# Design review: a nanobody against a Deinococcus DUF7662 protein

The starting design was a 124-residue nanobody (VHH) directed at a DUF7662 domain-containing protein from Deinococcus. The target sequence may represent a single domain of that protein.

Target sequence: MSKSSADYSPIGQFLSQQQEATCKLSFEQIERLLGFKLPFAARTLRPFWSMPKYQHIQGWTRQGWETERVDFVLETVTFKRSEGKKKR

Starting nanobody: QVQLQESGGGLVQAGESLRLSCAASGGTSGIWTQGWFRQAPGKEREFVASIVIKIEFTYAMDFVKGRFTISRDNSKNTLYLQMNSLKPEDTAVYYCAAKPGLGGRLSLGENLYWGQGTQVTVSS

Predicted structure:
């Protein structure tokens, strides 16, 4: 029937509990947090992780984190805390 | 109600290796963060390393990187600390600790569950 929206908020929930200003996670670790496999776009397209228009990135940007880097060869994403940098 | 039991401590010579174990019981099947602390005589207890069980995310302090490796056997509900290239400065009581939920570095300010500790003594 209608498919449910994928929920990326577990990423932000994990990041909000980290004391460091940056956190690197592998795609596999992210899938374990999410409970589902990442789509092809996540494994191939940098905008999937960084474009503000996509609702799914709110799963971590609402917690004050942003994507710093994606490495498609190593299959990792580095997140950084947005501290000291606020936008209206 | 979690119970933690360390084992594997002992007396070793500098440069040798030792593996500590921490068996968990009493309801650690959920999402947990586990780790190791140590306390040398006359010093404050200090964090060594941790693992977030669900995602196998590990964190270790710089003073042990390259020498100590934290790991877990989920089928045995047992946390390990592999300690290589031991130095006399590593002499301490080593404590297993745990908290519910996702986390990273553990701190003494949190409400942690504790084991009773296992003594590691490294002679020169």
């Amino acid at each position: 029937m209608s498919k449910s929206s994928a929920d990326y908020s577990p990423i932000g929930q994990f990041l909000s509990q980290q004391q460091e200003a940056t956190c690197k996670l592998s795609f596999e670790q992210i899938e374990r947090l999410l409970g589902f496999k990442l789509p092809f776009a996540a494994r191939t397209l940098r905008p999937f992780w960084s474009m503000p228009k996509y609702q799914h990135i709110q799963g971590w940007t609402r917690q004050g984190w942003e994507t710093e880097r994606v490495d498609f060869v190593l299959e990792t994403v580095t997140f950084k805390r947005s501290e000291g940098k606020k936008k209206r | 109600q979690v119970q933690l039991q360390e084992s594997g401590g002992g007396l070793v010579q500098a440069g040798e290796s030792l593996r500590l174990s921490c068996a968990a019981s009493g309801g650690t099947s959920g999402i947990w963060t586990q780790g190791w602390f140590r306390q040398a005589p006359g010093k404050e207890r200090e964090f060594v390393a941790s693992i977030v069980i669900k995602i196998e995310f590990t964190y270790a302090m710089d003073f042990v990187k390259g020498r100590f490796t934290i790991s877990r056997d989920n089928s045995k509900n047992t946390l390990y600390l592999q300690m290589n290239s031991l130095k006399p400065e590593d002499t301490a009581v080593y404590y297993c600790a745990a908290k519910p939920g996702l986390g990273g570095r553990l701190s003494l300010g949190e409400n942690l569950y504790w084991g009773q500790g296992t003594q590691v003594t490294v002679s020169s």

Residues are numbered sequentially along each chain, without an antibody numbering scheme. All structures here were generated by a model, and every effect on binding was predicted by scoring those interfaces rather than measured.

The nanobody met the target with CDR2 and CDR3. In CDR2, I55 lay against the target's helical residues F14, R32 and L33, while F57 covered target F14 and the strand residues C23 and L25. Binder E56 formed a salt bridge with target R32, and binder Y59 rested against target E20 and hydrogen-bonded to it. From CDR3, L102 also reached target F14 and L33, and the backbones of L102 and R105 hydrogen-bonded to target Q17 and Q19, respectively.

A script chose the changes, each time applying them to the best design so far, called the current lead.

## CDR2 and the target helices

I55L, in CDR2, was predicted to weaken binding sharply. Isoleucine had fitted against target F14, R32 and L33, but with leucine the model could not place the nanobody reliably. The two side chains are equally large and similarly hydrophobic, differing in where they branch, so shape probably mattered here.

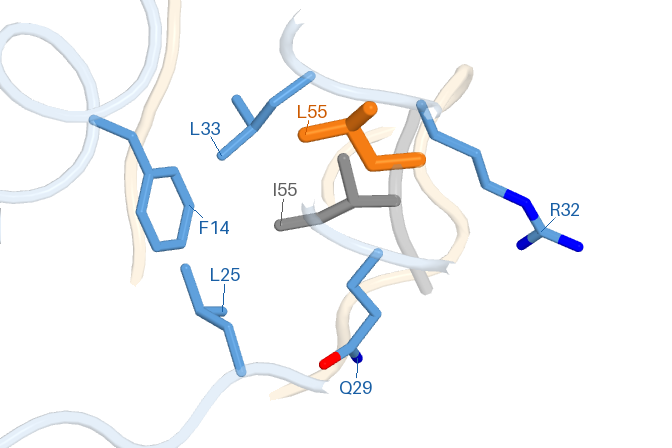
I55L beside target F14, L25, Q29, R32 and L33, with the old side chain in gray, the new one in orange and target residues in blue. Each close-up shows one of several predicted models, with close polar atoms joined by dashes; the text counts only contacts that most of the models share.

I55H and Y59K, made together in CDR2, gave a design far inferior by the score. It had no dependable binding pose. Histidine brought a polar ring to a largely nonpolar site, and lysine replaced the tyrosine that had engaged target E20. Lysine can pair with glutamate in principle, but its effect could not be separated from that of the histidine.

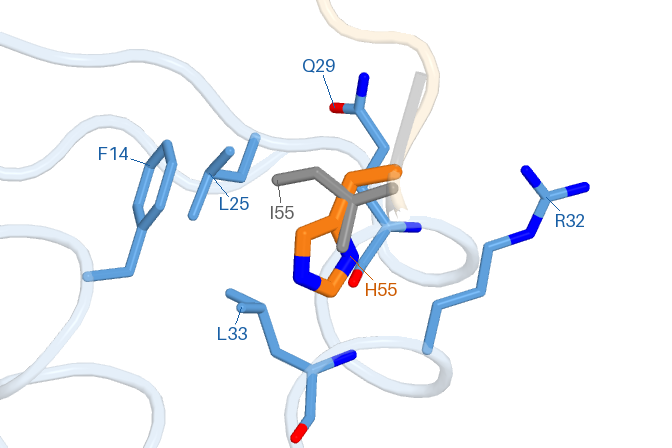
I55H, laid onto the earlier design's pose, near target F14, R32 and L33.

With I55S, predicted binding was much weaker. The model again settled on no trustworthy arrangement. Serine is small and polar, and presumably could not cover target F14 and L33 as isoleucine had. The starting design remained the current lead.

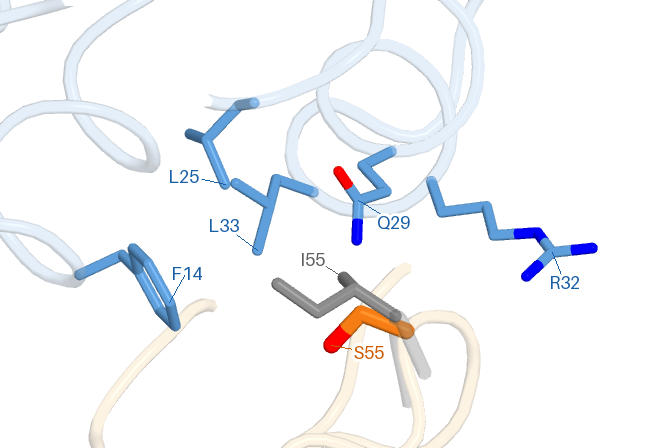
I55S near target F14, Q29, R32 and L33.

## The CDR3 loop and the F14 surface

L102M, in CDR3, was superior by the score and became the current lead. Methionine kept leucine's contacts with target F14 and L33 and its backbone hydrogen bond to target Q17, and added another to target Q18. An unbranched, flexible side chain may have filled the same hydrophobic space while letting the main chain settle more favorably against the target.

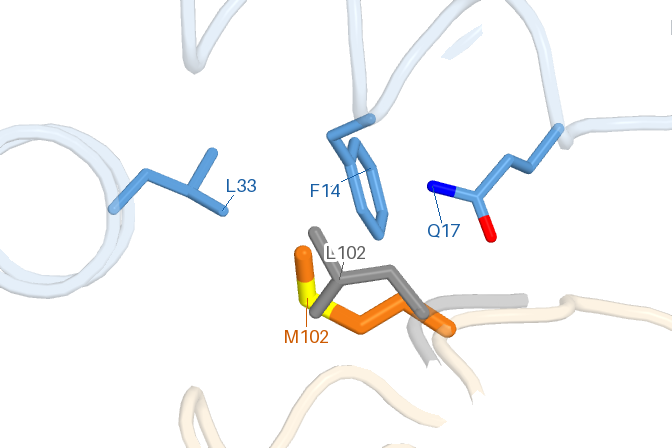
L102M with target F14, Q17 and L33.

The CDR2 change F57L left predicted binding about the same and was not kept. Phenylalanine had spanned target F14, C23 and L25, whereas leucine reached only F14. A backbone hydrogen bond from binder E56 to target Q29, present in the current lead, also disappeared, as did the packing of binder Y59 against target E20. That these losses cost so little suggested that the aromatic ring and its reach to the strands were dispensable.

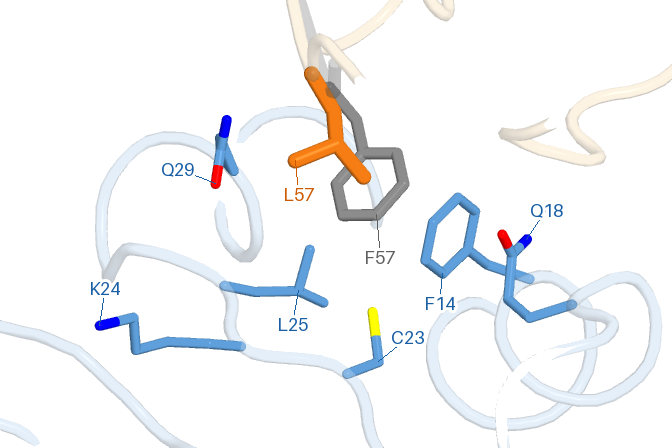
F57L with target F14, C23, L25 and Q29.

E110M, farther along CDR3, was essentially level with the current lead by the score and was set aside. The glutamate had made no consistent contact with the target, and methionine only grazed target Q19. Trading a charge for a hydrophobic group probably did little because the position lay at the fringe of the interface.

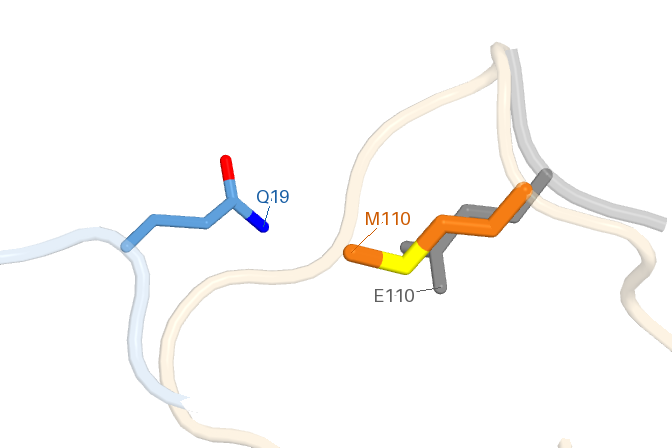
E110M near target Q19.

G104I, also in CDR3, was predicted to strengthen binding, and it joined L102M in the current lead. Position 104 made a backbone hydrogen bond to target Q18 both before and after, while binder R105 lost its backbone bond to target Q19. These contacts did not explain the gain. Isoleucine allows far fewer backbone conformations than glycine, so it may have steadied the loop.

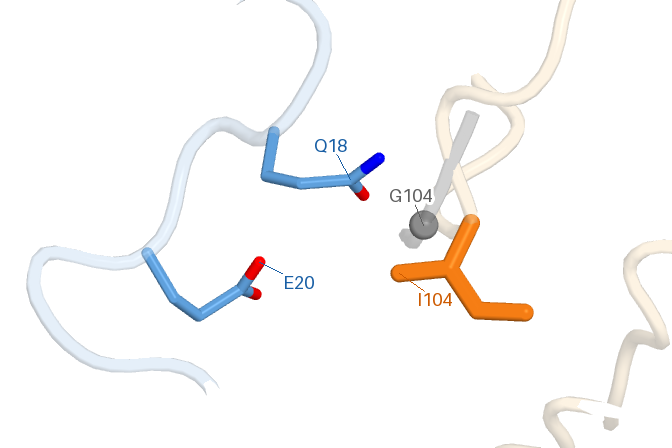
G104I with target Q18 and E20.

## Both loops around F14, Q17 and L33

Combining F57W in CDR2 with G101K in CDR3 produced a design that was far inferior by the score. Tryptophan touched the same target residues as phenylalanine: F14, C23 and L25. Glycine 101 had brushed target Q17, but lysine found no stable partner. Binder M102 lost its backbone hydrogen bonds to target Q17 and Q18, and binder E56 lost its bond to target Q29. In exchange, binder I104 leaned on target F14 and Q18, and binder R105 hydrogen-bonded to target Q19. The pattern suggested a shifted CDR3, although this design alone could not show which change was responsible.

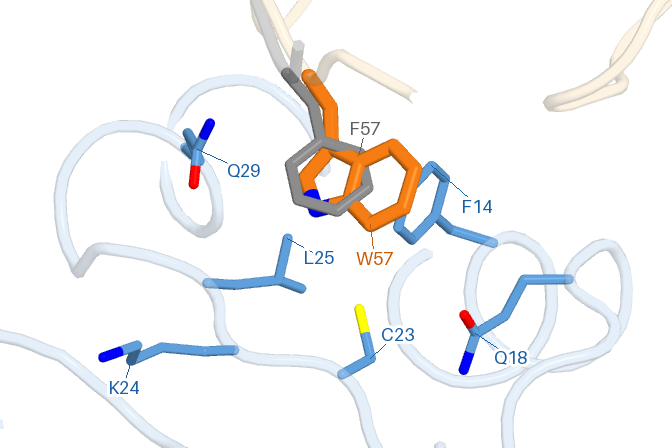
F57W with target F14, C23, L25 and Q29.

The CDR2 pair V52I and I55W was predicted to weaken binding greatly. Position 52 stayed against target F14. Tryptophan at 55 kept target R32 and L33 and gained hydrogen bonds with R32, but gave up the contacts with target F14 and Q29 that isoleucine made in the current lead. Binder F57 moved off target C23 and onto Q29, R32 and L33, while binder E56 lost both its salt bridge to target R32 and its bond to Q29. The bulky indole may have displaced the loop, though a contribution from V52I could not be excluded.

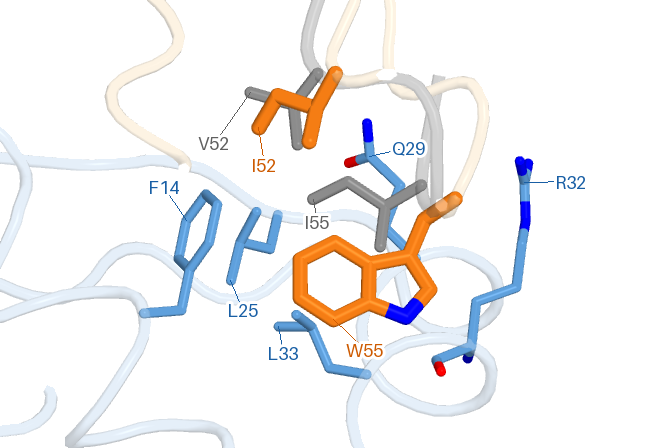
I55W and V52I with target F14, Q29, R32 and L33.

G101S on its own was far inferior by the score. Serine lacked glycine's light touch on target Q17. As in the design carrying G101K, binder M102 lost both backbone hydrogen bonds and binder E56 lost its bond to target Q29, while binder I104 gained packing against target F14 and Q18. Since even a small side chain had this effect, the loop probably needed either the close approach or the backbone geometry that glycine permits. The position mattered despite making almost no contact itself.

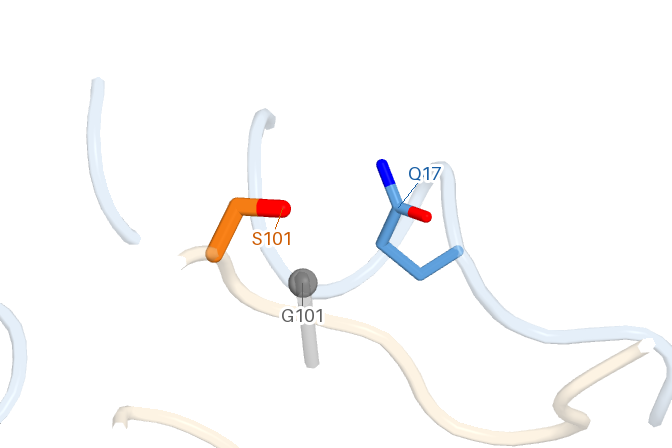
G101S near target Q17.

F57H with M102Q brought a large predicted loss of binding. Histidine at 57 kept only target F14 and let go of C23 and L25. Glutamine at 102 hydrogen-bonded to target Q17, but lost methionine's backbone bonds and its cover of target F14 and L33. Binder I104 gained contact with target F14 but lost its bond to Q18. The link from binder E56 to target Q29 also went, along with a salt bridge the current lead had between binder R105 and target E20. Putting two polar groups on a hydrophobic surface was the likely problem, but their shares could not be separated.

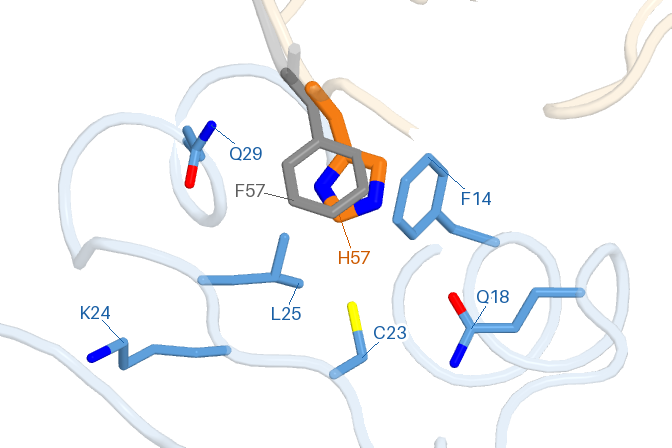
F57H with target F14, C23, L25 and Q29.

I55L, this time on the current lead containing M102 and I104, was inferior by the score. The penalty was less severe than on the starting design, and the model did find a pose. Leucine contacted target F14, R32 and L33 and added a backbone hydrogen bond to R32. However, it lost target Q29, and binder V52 came away from target F14. In both backgrounds, the branching of isoleucine appeared to suit this site better.

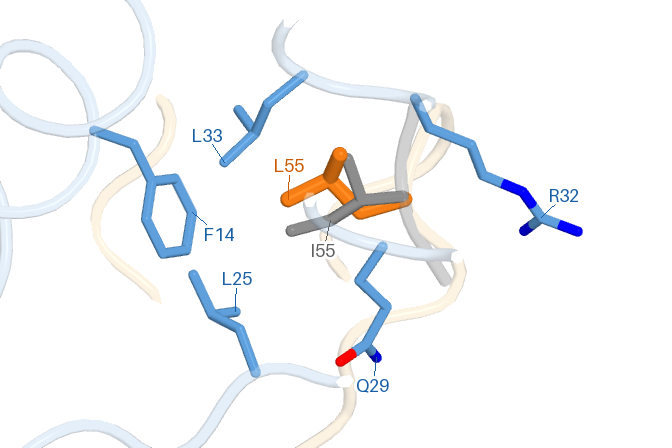
I55L with target F14, Q29, R32 and L33.

Predicted binding fell steeply with M102Y in CDR3. Tyrosine still lay against target F14 and L33, added packing against Q17 and kept the backbone bond to Q17. Yet binder positions 102 and 104 both lost their backbone bonds to target Q18, and binder E56 lost its bond to target Q29. Binder I104 picked up contact with target F14. The rigid ring may have held the main chain away from Q18, where the slimmer methionine had let it approach.

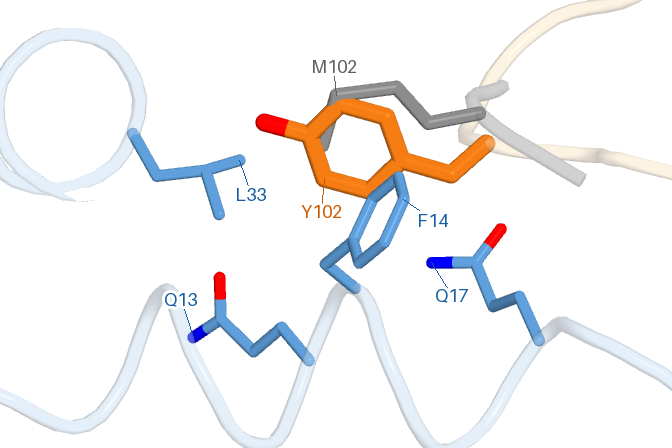
M102Y with target Q13, F14, Q17 and L33.

A design carrying K54E in CDR2 and M102F in CDR3 was far inferior by the score. Its placement was too uncertain for contacts to be read. Lysine 54 had only skimmed target R32 and L33, and glutamate there might have been expected to complement the arginine. Phenylalanine at 102 may have met the same difficulty as tyrosine, but neither change was tested alone.

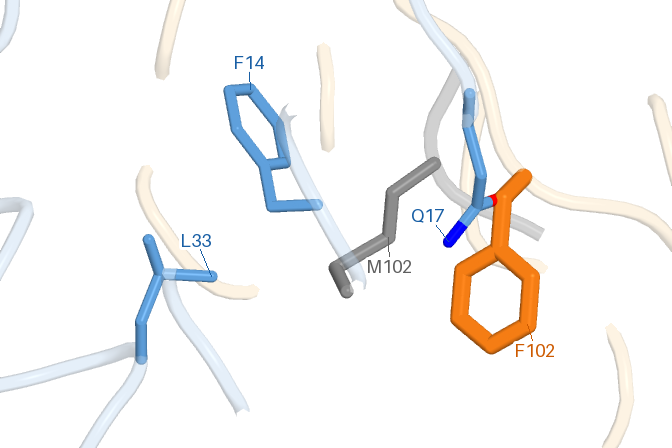
M102F, laid onto the earlier design's pose, near target F14, Q17 and L33.

## The Q18 loop and the edges of the interface

F57L in CDR2, paired with G103P in CDR3, was predicted to strengthen binding, and both changes entered the current lead. Position 57 exchanged target F14, C23 and L25 for a contact with Q29. Proline at 103, like the glycine before it, only brushed target Q17 and Q18. Binder I104 now rested against target F14 and Q18, while binder V52 left target F14 and binder E56 lost its bond to target Q29.

Proline may have stiffened CDR3 in a useful shape. The I104 packing had also appeared in the designs changed at 101, but here the backbone bonds of M102 survived alongside it. F57L alone had been neutral on an earlier lead, which hinted at a role for proline, although G103P was never isolated.

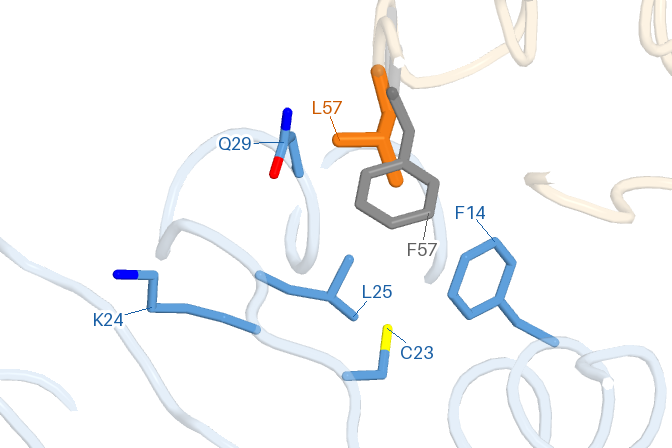
F57L with target F14, C23, L25 and Q29.

I31T in CDR1 and I104R in CDR3 together made no clear difference to the score, and neither was carried forward. Position 31 had no lasting contact with the target in either form. Arginine at 104 kept the backbone bond to target Q18 but gave up isoleucine's packing against F14 and Q18. It instead formed a salt bridge with target E20, hydrogen-bonded to the backbone of T22 and lay against C23. Binder L57 also reached target F14, and binder Y59 hydrogen-bonded to target E20. The new interactions may simply have offset the lost packing, since polar groups pay a price for leaving water.

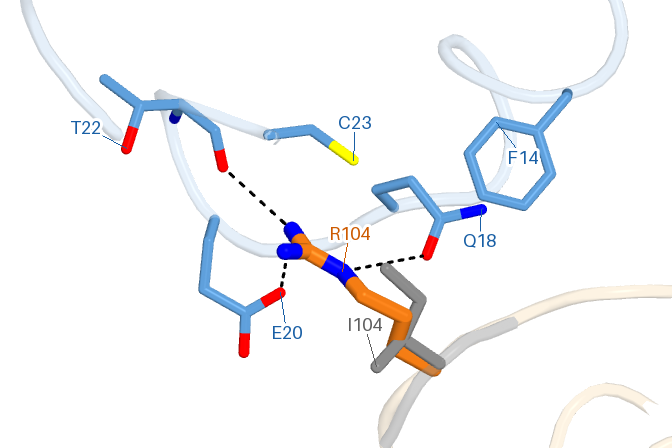
I104R with target F14, Q18, E20, T22 and C23.

L108A, in CDR3, left predicted binding about where it was, so the current lead stood. Neither leucine nor alanine engaged the target consistently, which probably explains why shortening the side chain mattered so little.

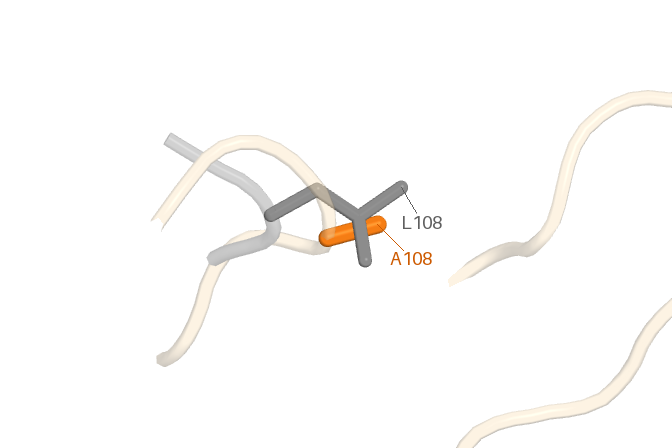
L108A, with no target residue close enough to be drawn.

## What the predictions favor at this site

The best design carried F57L, L102M, G103P and G104I. It was far superior to the starting design by the score, and its interface was predicted with confidence.

Final nanobody: QVQLQESGGGLVQAGESLRLSCAASGGTSGIWTQGWFRQAPGKEREFVASIVIKIELTYAMDFVKGRFTISRDNSKNTLYLQMNSLKPEDTAVYYCAAKPGMPIRLSLGENLYWGQGTQVTVSS

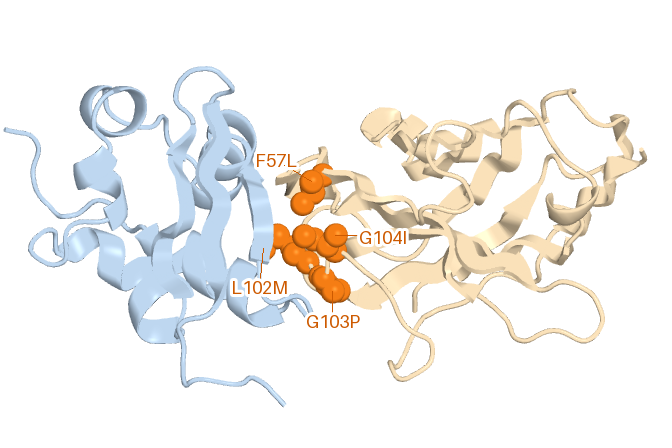
The whole final complex, with the target in pale blue, the binder in pale orange and the side chains that differ from the start as orange spheres.

The predictions favored aliphatic side chains on the hydrophobic surface around target F14 and L33. Binder I55 contacted both, along with Q29 and R32, and every design that replaced it was inferior, even with leucine. At binder position 102, methionine was preferred to leucine, while tyrosine and the paired designs containing phenylalanine or glutamine fared much worse. Binder E56 supplied a salt bridge to target R32 in both the starting and final designs, though it was never changed to test its worth.

Along target Q17 and Q18, the predictions favored a CDR3 that preserved the backbone hydrogen bonds of positions 102 and 104. That went with glycine at 101, proline at 103 as part of a paired change, and isoleucine rather than glycine at 104, where arginine also appeared to be tolerated. Leucine sufficed at 57, and the changes tried at 31, 108 and 110 offered no predicted gain.

The changes to avoid, on this evidence, were replacing I55, adding a side chain at 101, and putting aromatic or polar groups at 102. Added contacts did not improve predicted binding when they came at the expense of the fit against target F14 and L33 or the backbone bonds to target Q17 and Q18.